Our target is a UPF0236 family transposase-like protein from Limosilactobacillus gastricus, or possibly one domain of it. The site we care about is largely helical, a long stretch of hydrophobic side chains with polar and charged residues scattered along it.

Here is the target: MNSLTDFITSLDNIDSLYDLENEVIKGMQRLFRVVVGTYLEALDDYIFNTKQDGYQVINRQPRTINFAFGEVGFKRRYYLYPDGKKGFFLDKKLKLEGKKRLSPYLRSVIASLS

And here is the 67-residue minibinder we start from: GSMSREELLKAIEEKYKKMVELVEEAQEIKSSEDSESLESVLKIFEIIPEIIELAIEAYSLFQQLIA

This is the structural model for those sequences.
């Protein structure tokens, strides 16, 4: 049973309405943090399944990104590239060093949810 | 049709419950033996838009509630 269900039974309390708004916002923010984290990890798995040969996975490393709905943690693969350099294929593909390219897509999603 | 406050709250709750169910489905795929496979990844990619659509609908209902 979630906090939204409990609140429905108390309709005459102004503090209860304020609490309802807060609980809905918090619940949605929590859901979006899980959704975005899941998406990013699935995208990392997609890259792993579709990349060219010659890239070797070294390990998986955690990262966090701050969104309007909170901090999102996820793990993605660290690679040894064919040229001997190392990097995160997901971060490069999404231009996370240049976070502007990821921002329009996620900004659109965030704006439609707030 | 115009919805009452009670109907709006119930509708929001229904959307939220469906979103939670879909999130749990995606997490179950992530914990499966073949979670990294392309098949598993594509299943997750099918679920995510459904969650986003429900979130947009819930937001619209929430705006009606607080307007």
């Amino acid at each position: 049973m979630n906090s939204l269900t409990d609140f429905i039974t108390s309709l005459d309390n102004i503090d209860s309405l304020y609490d309802l708004e807060n609980e809905v916002i918090k619940g949605m923010q929590r859901l979006f943090r899980v959704v975005v984290g899941t998406y990013l990890e699935a995208l990392d798995d997609y890259i792993f399944n579709t990349k060219q040969d010659g890239y070797q996975v070294i390990n998986r490393q955690p990262r966090t990104i701050n969104f309007a709905f909170g901090e999102v943690g996820f793990k993605r693969r660290y690679y040894l590239y064919p040229d001997g350099k190392k990097g995160f294929f997901l971060d490069k593909k999404l231009k996370l060093e240049g976070k502007k390219r990821l921002s329009p897509y996620l900004r659109s999603v965030i704006a439609s949810l707030s | 049709g115009s919805m009452s406050r009670e109907e709006l709250l119930k509708a929001i709750e229904e959307k939220y419950k469906k979103m939670v169910e879909l999130v749990e489905e995606a997490q179950e795929i992530k914990s499966s033996e073949d979670s990294e496979s392309l098949e598993s990844v594509l299943k997750i990619f099918e679920i995510i838009p459904e969650i986003i659509e429900l979130a947009i609908e819930a937001y619209s209902l929430f705006q009606q509630l607080i307007a």

Every structure and outcome that follows is a computational prediction, and none has been tested in the lab. Mutations are always in the binder, and each candidate is built on, and compared with, the best design so far, the current lead.

At the outset, the binder's first helix runs past target Leu20, Met28 and Leu31. Its second lays Val41 and Phe45 around target Ala42 and Tyr46, then runs back toward target Val24. Between them, loop residue Glu36 forms salt bridges with target Arg60 and Arg77.

## Candidate 1

Our calculations indicate that E36R/V41N/A55F strongly disfavors complex formation. No reliable bound arrangement emerges, so we can only reason from the old contacts. Glu36 paired with target arginines, Val41 sat against target Ala42, Asp45 and Tyr46, and Ala55 met target Phe32. Charge reversal, added polarity and added bulk could each contribute.

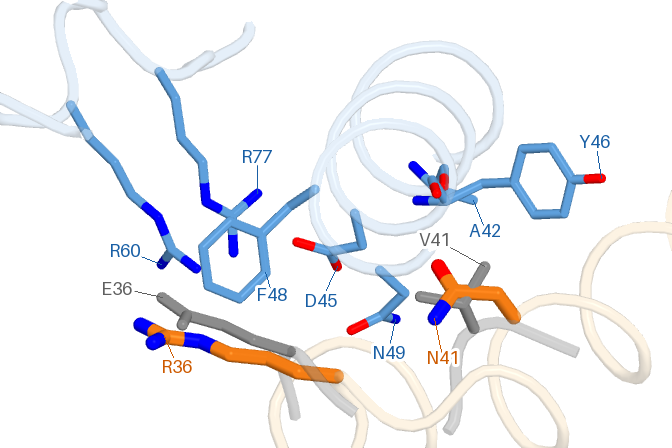
E36R and V41N are shown near target Asp45, Tyr46, Arg60 and Arg77, with old side chains in gray, new ones in orange and target residues in blue. In every panel, a dashed line is a polar contact in that particular model; the text goes by what most predictions agree on, which may be fewer bonds.

## Candidate 2

With K17L/L38K, the predicted affinity falls sharply. Position 17 makes no lasting contact either way. Leu38, however, rested on target Tyr46 and Asn49, and lysine only grazes Asn49. Losing that nonpolar cover for the tyrosine is the likelier cause, though the mutations come together.

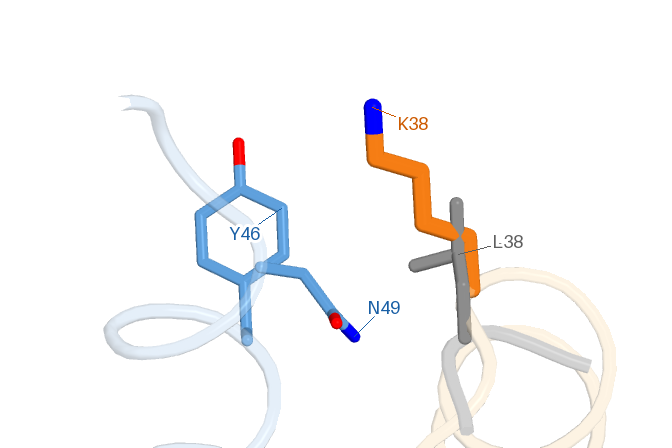
L38K is shown beside target Tyr46 and Asn49.

## Candidate 3

All told, the A55V/F62L variant is predicted to bind more weakly. Valine at 55 meets target Leu113 in place of Phe32, while leucine at 62 keeps target Val24 but lets go of Glu21. Either shift in packing might be responsible.

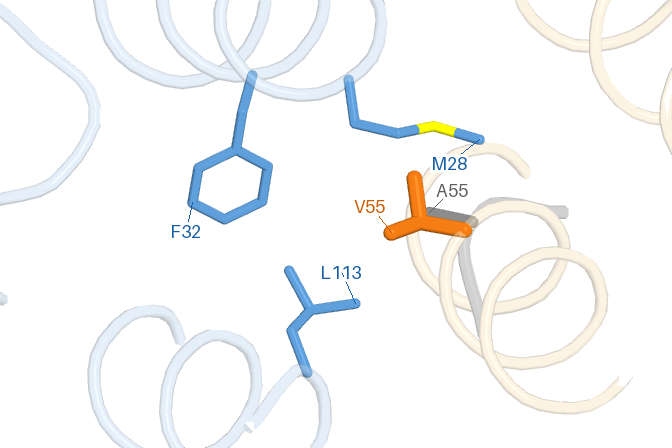
A55V appears with target Met28, Phe32 and Leu113.

## Candidate 4

For S37H/F45I, the modelled interface is likely worse than the current lead's. Position 37 only brushes target Asn49, before and after. Phe45 spread across target Tyr39, Ala42, Leu43 and Tyr46, and isoleucine reaches just the tyrosines. It probably fills this patch less well, even though binder Leu42 now meets Tyr46.

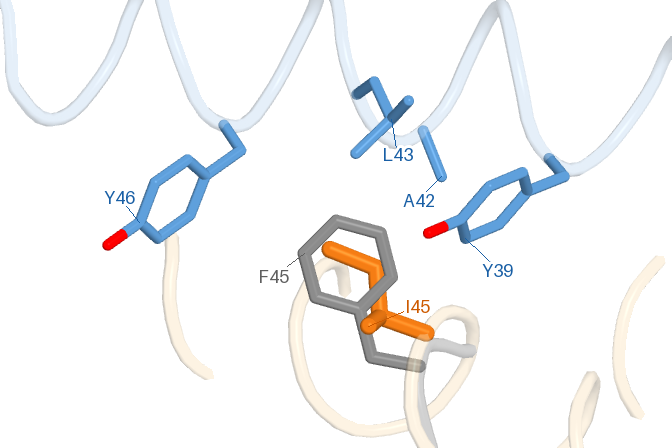
F45I is drawn among target Tyr39, Ala42, Leu43 and Tyr46.

## Candidate 5

There is reason to expect that I12M/L38Q/F45V makes binding much weaker. Met12 hardly reaches target Val24, and Gln38 keeps leucine's partners while adding a hydrogen bond to target Asn49. Val45, though, retains only target Tyr39. We again suspect an underfilled patch, without being able to isolate it.

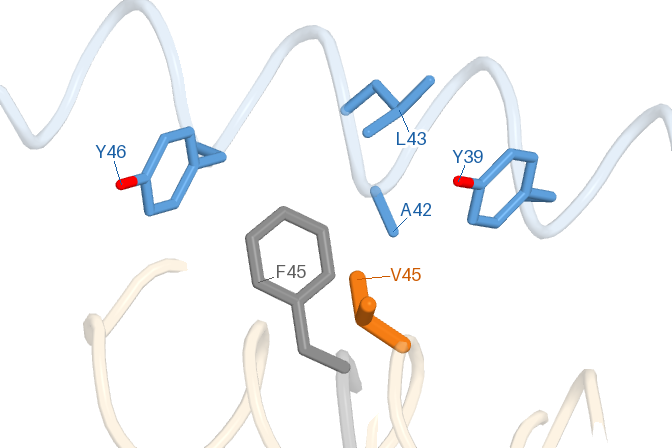
F45V is shown against target Tyr39, Ala42, Leu43 and Tyr46.

## Candidate 6

The calculations indicate that E36R/Y59N disfavors complex formation. Arg36 gains a salt bridge to target Asp45, but gives up those to Arg60 and Arg77 and brings positive charge close to Arg60. That may be a poor trade. Position 59 has no stable target contact, but asparagine could also unsettle the helix.

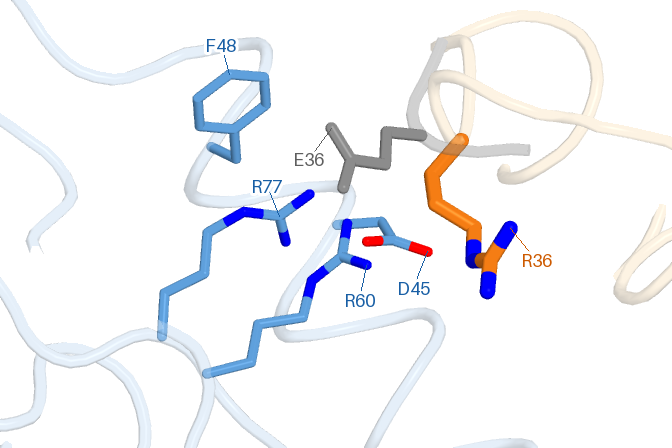
E36R appears with target Asp45, Phe48, Arg60 and Arg77.

## Candidate 7

With L9Q/I52K/L65I, the predicted affinity rises. Gln9 lies against target Leu20 as leucine did, and Ile65 now settles on that same residue, which Leu65 only skimmed. Position 52 makes no persistent contact in either form. Closer packing around Leu20 is a plausible explanation, and all three mutations go forward in the new lead.

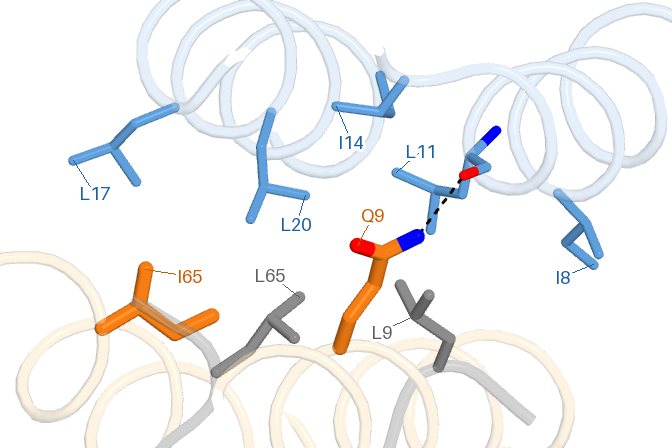
L9Q and L65I are shown near target Leu11, Leu17 and Leu20.

## Candidate 8

On balance, the Q27Y/F45L variant is computed to bind more weakly. Position 27 trades its hydrogen bond to target Thr38 for packing against Met1 and Val34. Leu45 covers most of phenylalanine's patch but misses target Leu43. Either loss could matter.

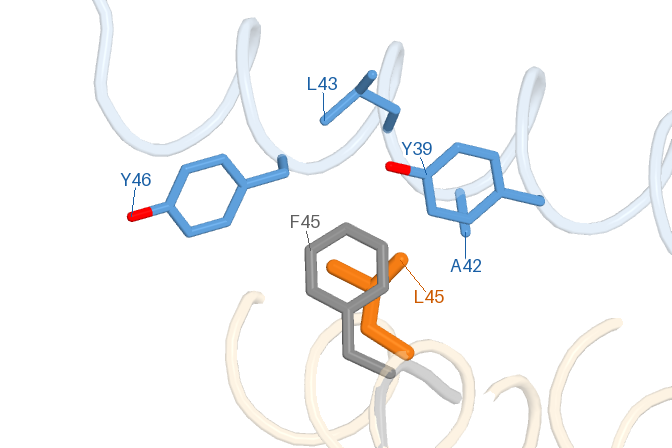
F45L is drawn with target Tyr39, Ala42, Leu43 and Tyr46.

## Candidate 9

The predicted interface of Y16L/F62L is likely better than the current lead's. Leu16 gives up target Gly27, including a backbone hydrogen bond, and Leu31, but keeps Phe7, Ile8 and Met28 and adds Val24. Nearby, binder Ile12 and Val20 gain contacts, as though the smaller residue lets the helix settle. Leu62 adds target Ile25.

Both mutations are carried forward. Notice that F62L was also in the unfavorable candidate 3, so a combination's outcome need not apply to each member.

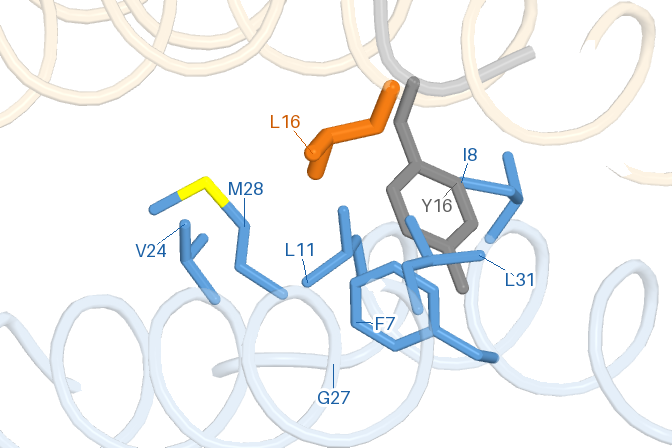
Y16L is shown among target Phe7, Ile8, Val24, Gly27, Met28 and Leu31.

## Candidate 10

We expect L16V/K30H/I51P to make binding weaker. Val16 picks up target Leu11 but loses Ile8, Val24 and Met28. His30 replaces a salt bridge to target Glu41 with a hydrogen bond and packing. Pro51 leaves target Val35, and proline tends to disrupt helices, so we have several suspects.

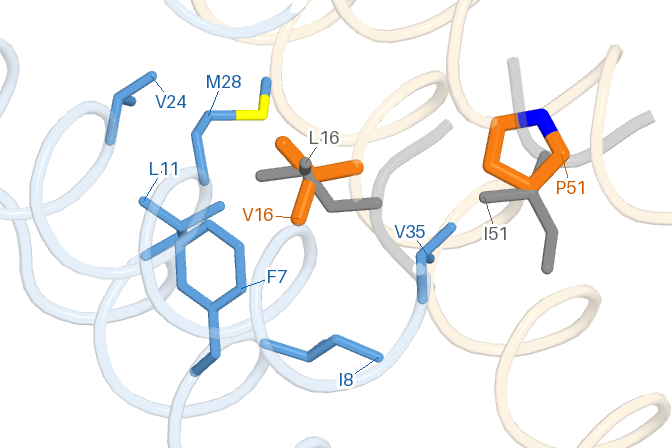
L16V and I51P appear with target Phe7, Ile8, Leu11, Val24, Met28 and Val35.

## Candidate 11

By our calculations, Q27A/F45L disfavors complex formation. Alanine at 27 loses both target Val34 and the hydrogen bond to Thr38, and Leu45 once more misses target Leu43. Every replacement of Phe45 so far has lost that contact, which suggests the ring's reach matters, although other mutations always came along.

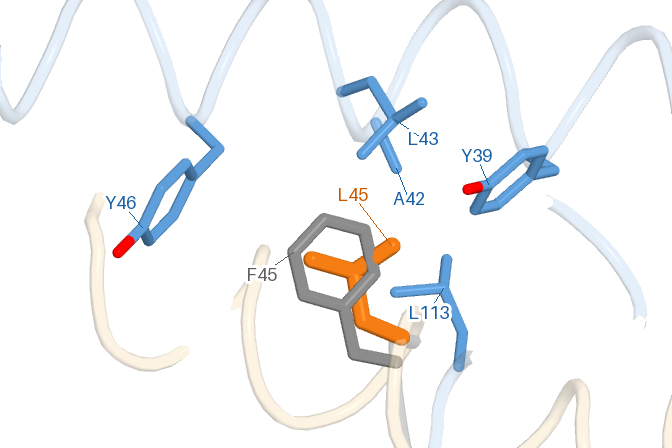
F45L is shown with target Tyr39, Ala42, Leu43, Tyr46 and Leu113.

## Candidate 12

With Q9E/I51G, the computed affinity drops steeply. In the current lead, Gln9 hydrogen-bonds to the backbone of target Leu11. Glutamate, which lacks the amide donor, loses that bond and scarcely meets target Leu20. Gly51 loses target Val35 and may also loosen the binder's helix.

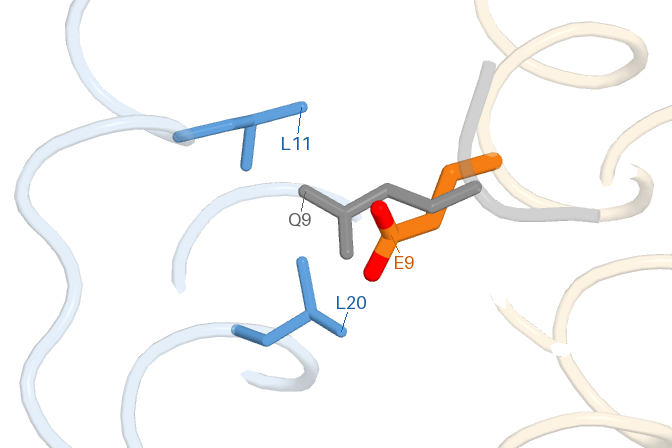
Q9E is drawn beside target Leu11 and Leu20.

## Candidate 13

Overall, the E13D/L62V variant is predicted to bind less strongly. Both side chains get shorter. Asp13 escapes the like charge of target Asp12 but hardly reaches Leu11, where glutamate packed. Val62 keeps target Val24 and loses Glu21 and Ile25. Lost reach seems to outweigh any electrostatic relief.

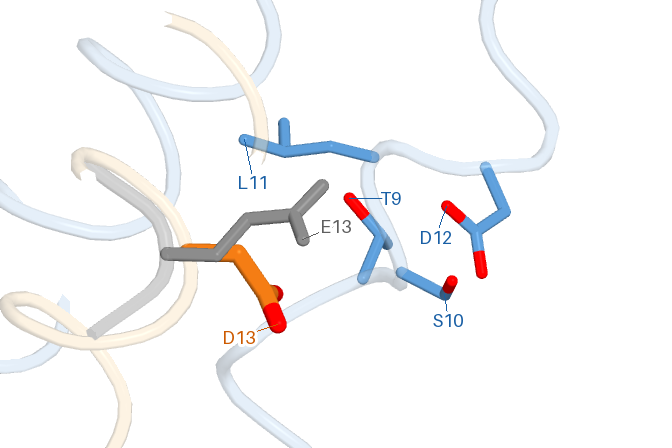
E13D appears near target Thr9, Ser10, Leu11 and Asp12.

## Candidate 14

For L38Y/I66F, the computed interface is likely poorer than the current lead's. Tyr38 keeps target Tyr46 and Asn49, and Phe66 adds target Leu17 to Glu21, so the local contacts don't explain it. Elsewhere, Leu16 loses target Ile8 and Leu62 loses Glu21, perhaps because the larger rings shift the fit.

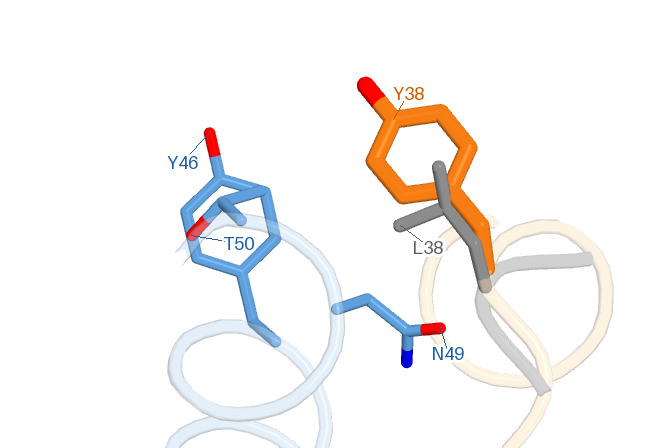
L38Y is shown with target Tyr46, Asn49 and Thr50.

## Candidate 15

There is reason to expect weaker binding from L16F/V20L/I48L. Phe16 adds target Gly27, but Leu20 of the binder keeps only target Leu4, losing Ile8 and Leu31. Leu48 slips off target Tyr39 and only grazes Val35. All these side chains remain hydrophobic, so shape is probably the issue.

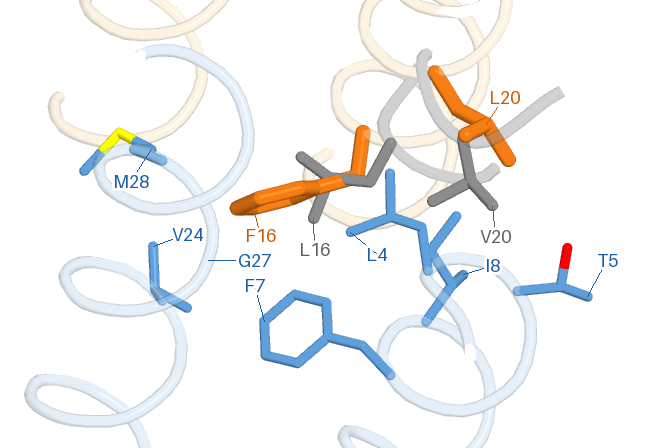
L16F and V20L are drawn among target Leu4, Phe7, Ile8, Val24, Gly27 and Met28.

## Candidate 16

Our calculations suggest that S37R/I48K works against complex formation. Arg37, like serine, only brushes target Asn49. Lys48 stays on target Tyr39 but loses Val35. Placing a charge by this nonpolar surface may cost more than the packing gained elsewhere repays.

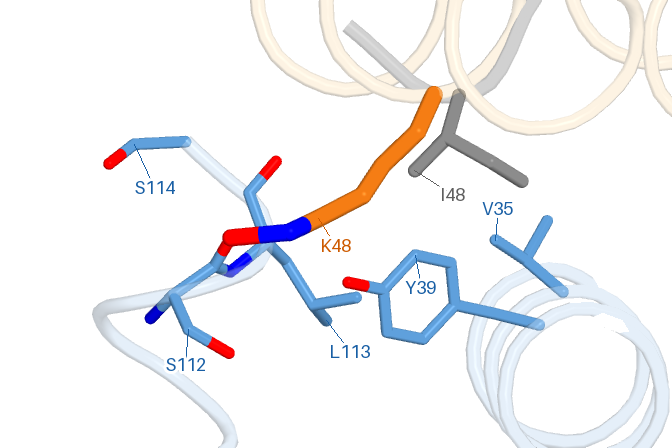
I48K appears with target Val35, Tyr39, Ser112 and Leu113.

## Candidate 17

With I65L/I66M, the predicted affinity stays about where it was. Position 65 keeps target Leu17 and Leu20, and Met66 adds Leu17 to its contact with Glu21, while some packing is lost elsewhere. This end of the helix seems to tolerate such exchanges, and we keep the current lead.

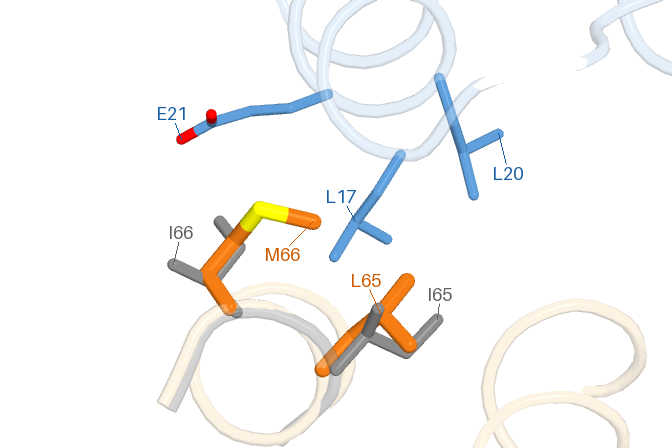
I65L and I66M are shown beside target Leu17, Leu20 and Glu21.

## Candidate 18

All told, the E36R/A55V variant is predicted to bind about as well as the current lead, which stays. Arg36 loses the salt bridges but lies against target Asp45 and Asn49, keeping the backbone hydrogen bond to Asn49. Val55 moves from target Phe32 to Met28. Both mutations appeared in weaker candidates earlier, so context seems to matter, and those salt bridges look dispensable here.

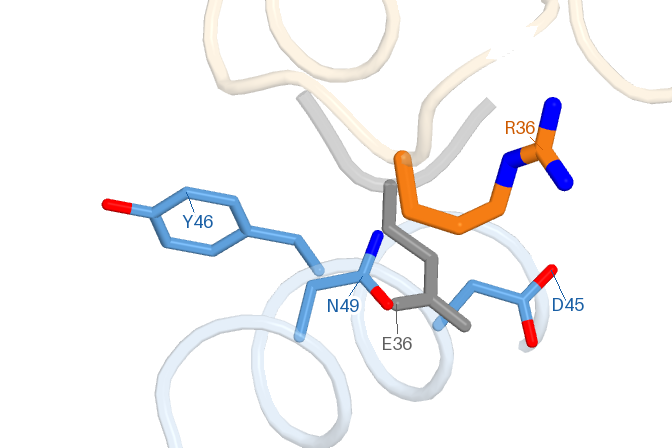
E36R is shown near target Asp45, Tyr46 and Asn49, with the old binder laid onto the new pose.

## Candidate 19

For K17T/I51V, the modelled interface is likely better than the current lead's, and both mutations are kept. Position 17 still only skims target Ile8, while Val51 leaves target Val35 and just brushes Phe32. Those contacts don't explain the gain. A small repositioning might, since binder Met19, Val20 and Val23 pick up target Met28, Thr5 and Val35 respectively, though other contacts disappear.

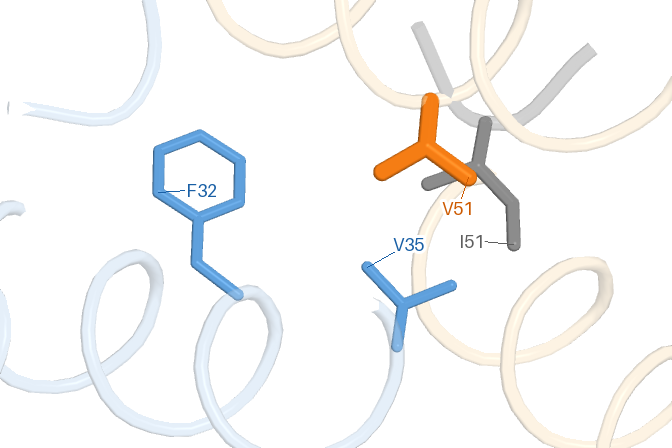
I51V is drawn with target Phe32 and Val35.

## What this target wants

Candidate 19 is our best design overall. It carries L9Q/Y16L/K17T/I51V/I52K/F62L/L65I and is predicted to bind far better than the starting design.

Here is its sequence: GSMSREELQKAIEEKLTKMVELVEEAQEIKSSEDSESLESVLKIFEIIPEVKELAIEAYSLLQQIIA

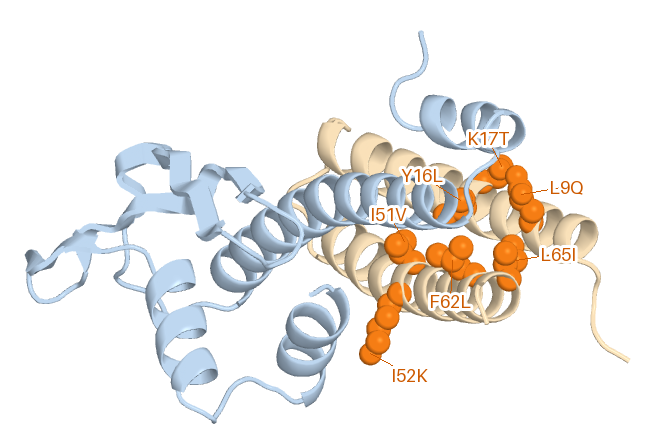
The whole final complex is shown with the target in pale blue, the binder in pale orange and the side chains that differ from the start as orange spheres.

So what do the predictions favor? Remembering that mutations always came in groups, we see two helices presenting a long hydrophobic face, with side chains sized to fit. On the first, they favor leucine at 16 against target Phe7, Ile8 and Met28, supported by binder Ile12, Met19, Val20 and Val23. On the second, they favor phenylalanine at 45 across target Tyr39, Ala42, Leu43 and Tyr46, surrounded by the binder's aliphatic Leu38, Val41, Ile44 and Ile48. Farther along, leucine at 62 spans target Glu21, Val24 and Ile25, and medium-sized nonpolar residues suit 65 and 66.

Around that face, the predictions favor keeping Gln9 for its hydrogen bond to the backbone of target Leu11, Lys30 opposite target Glu41, and the reach of binder Glu13 and Gln27. Glu36 complements target Arg60 and Arg77, although it can be replaced in some settings.

They argue against shrinking Phe45, cutting 16 or 62 down to valine, putting lysine at 38 or 48, and placing proline or glycine at 51, where valine is accepted. Nor do they reward bulk for its own sake, so when a larger side chain gains a contact, check what the rest of the interface gives up.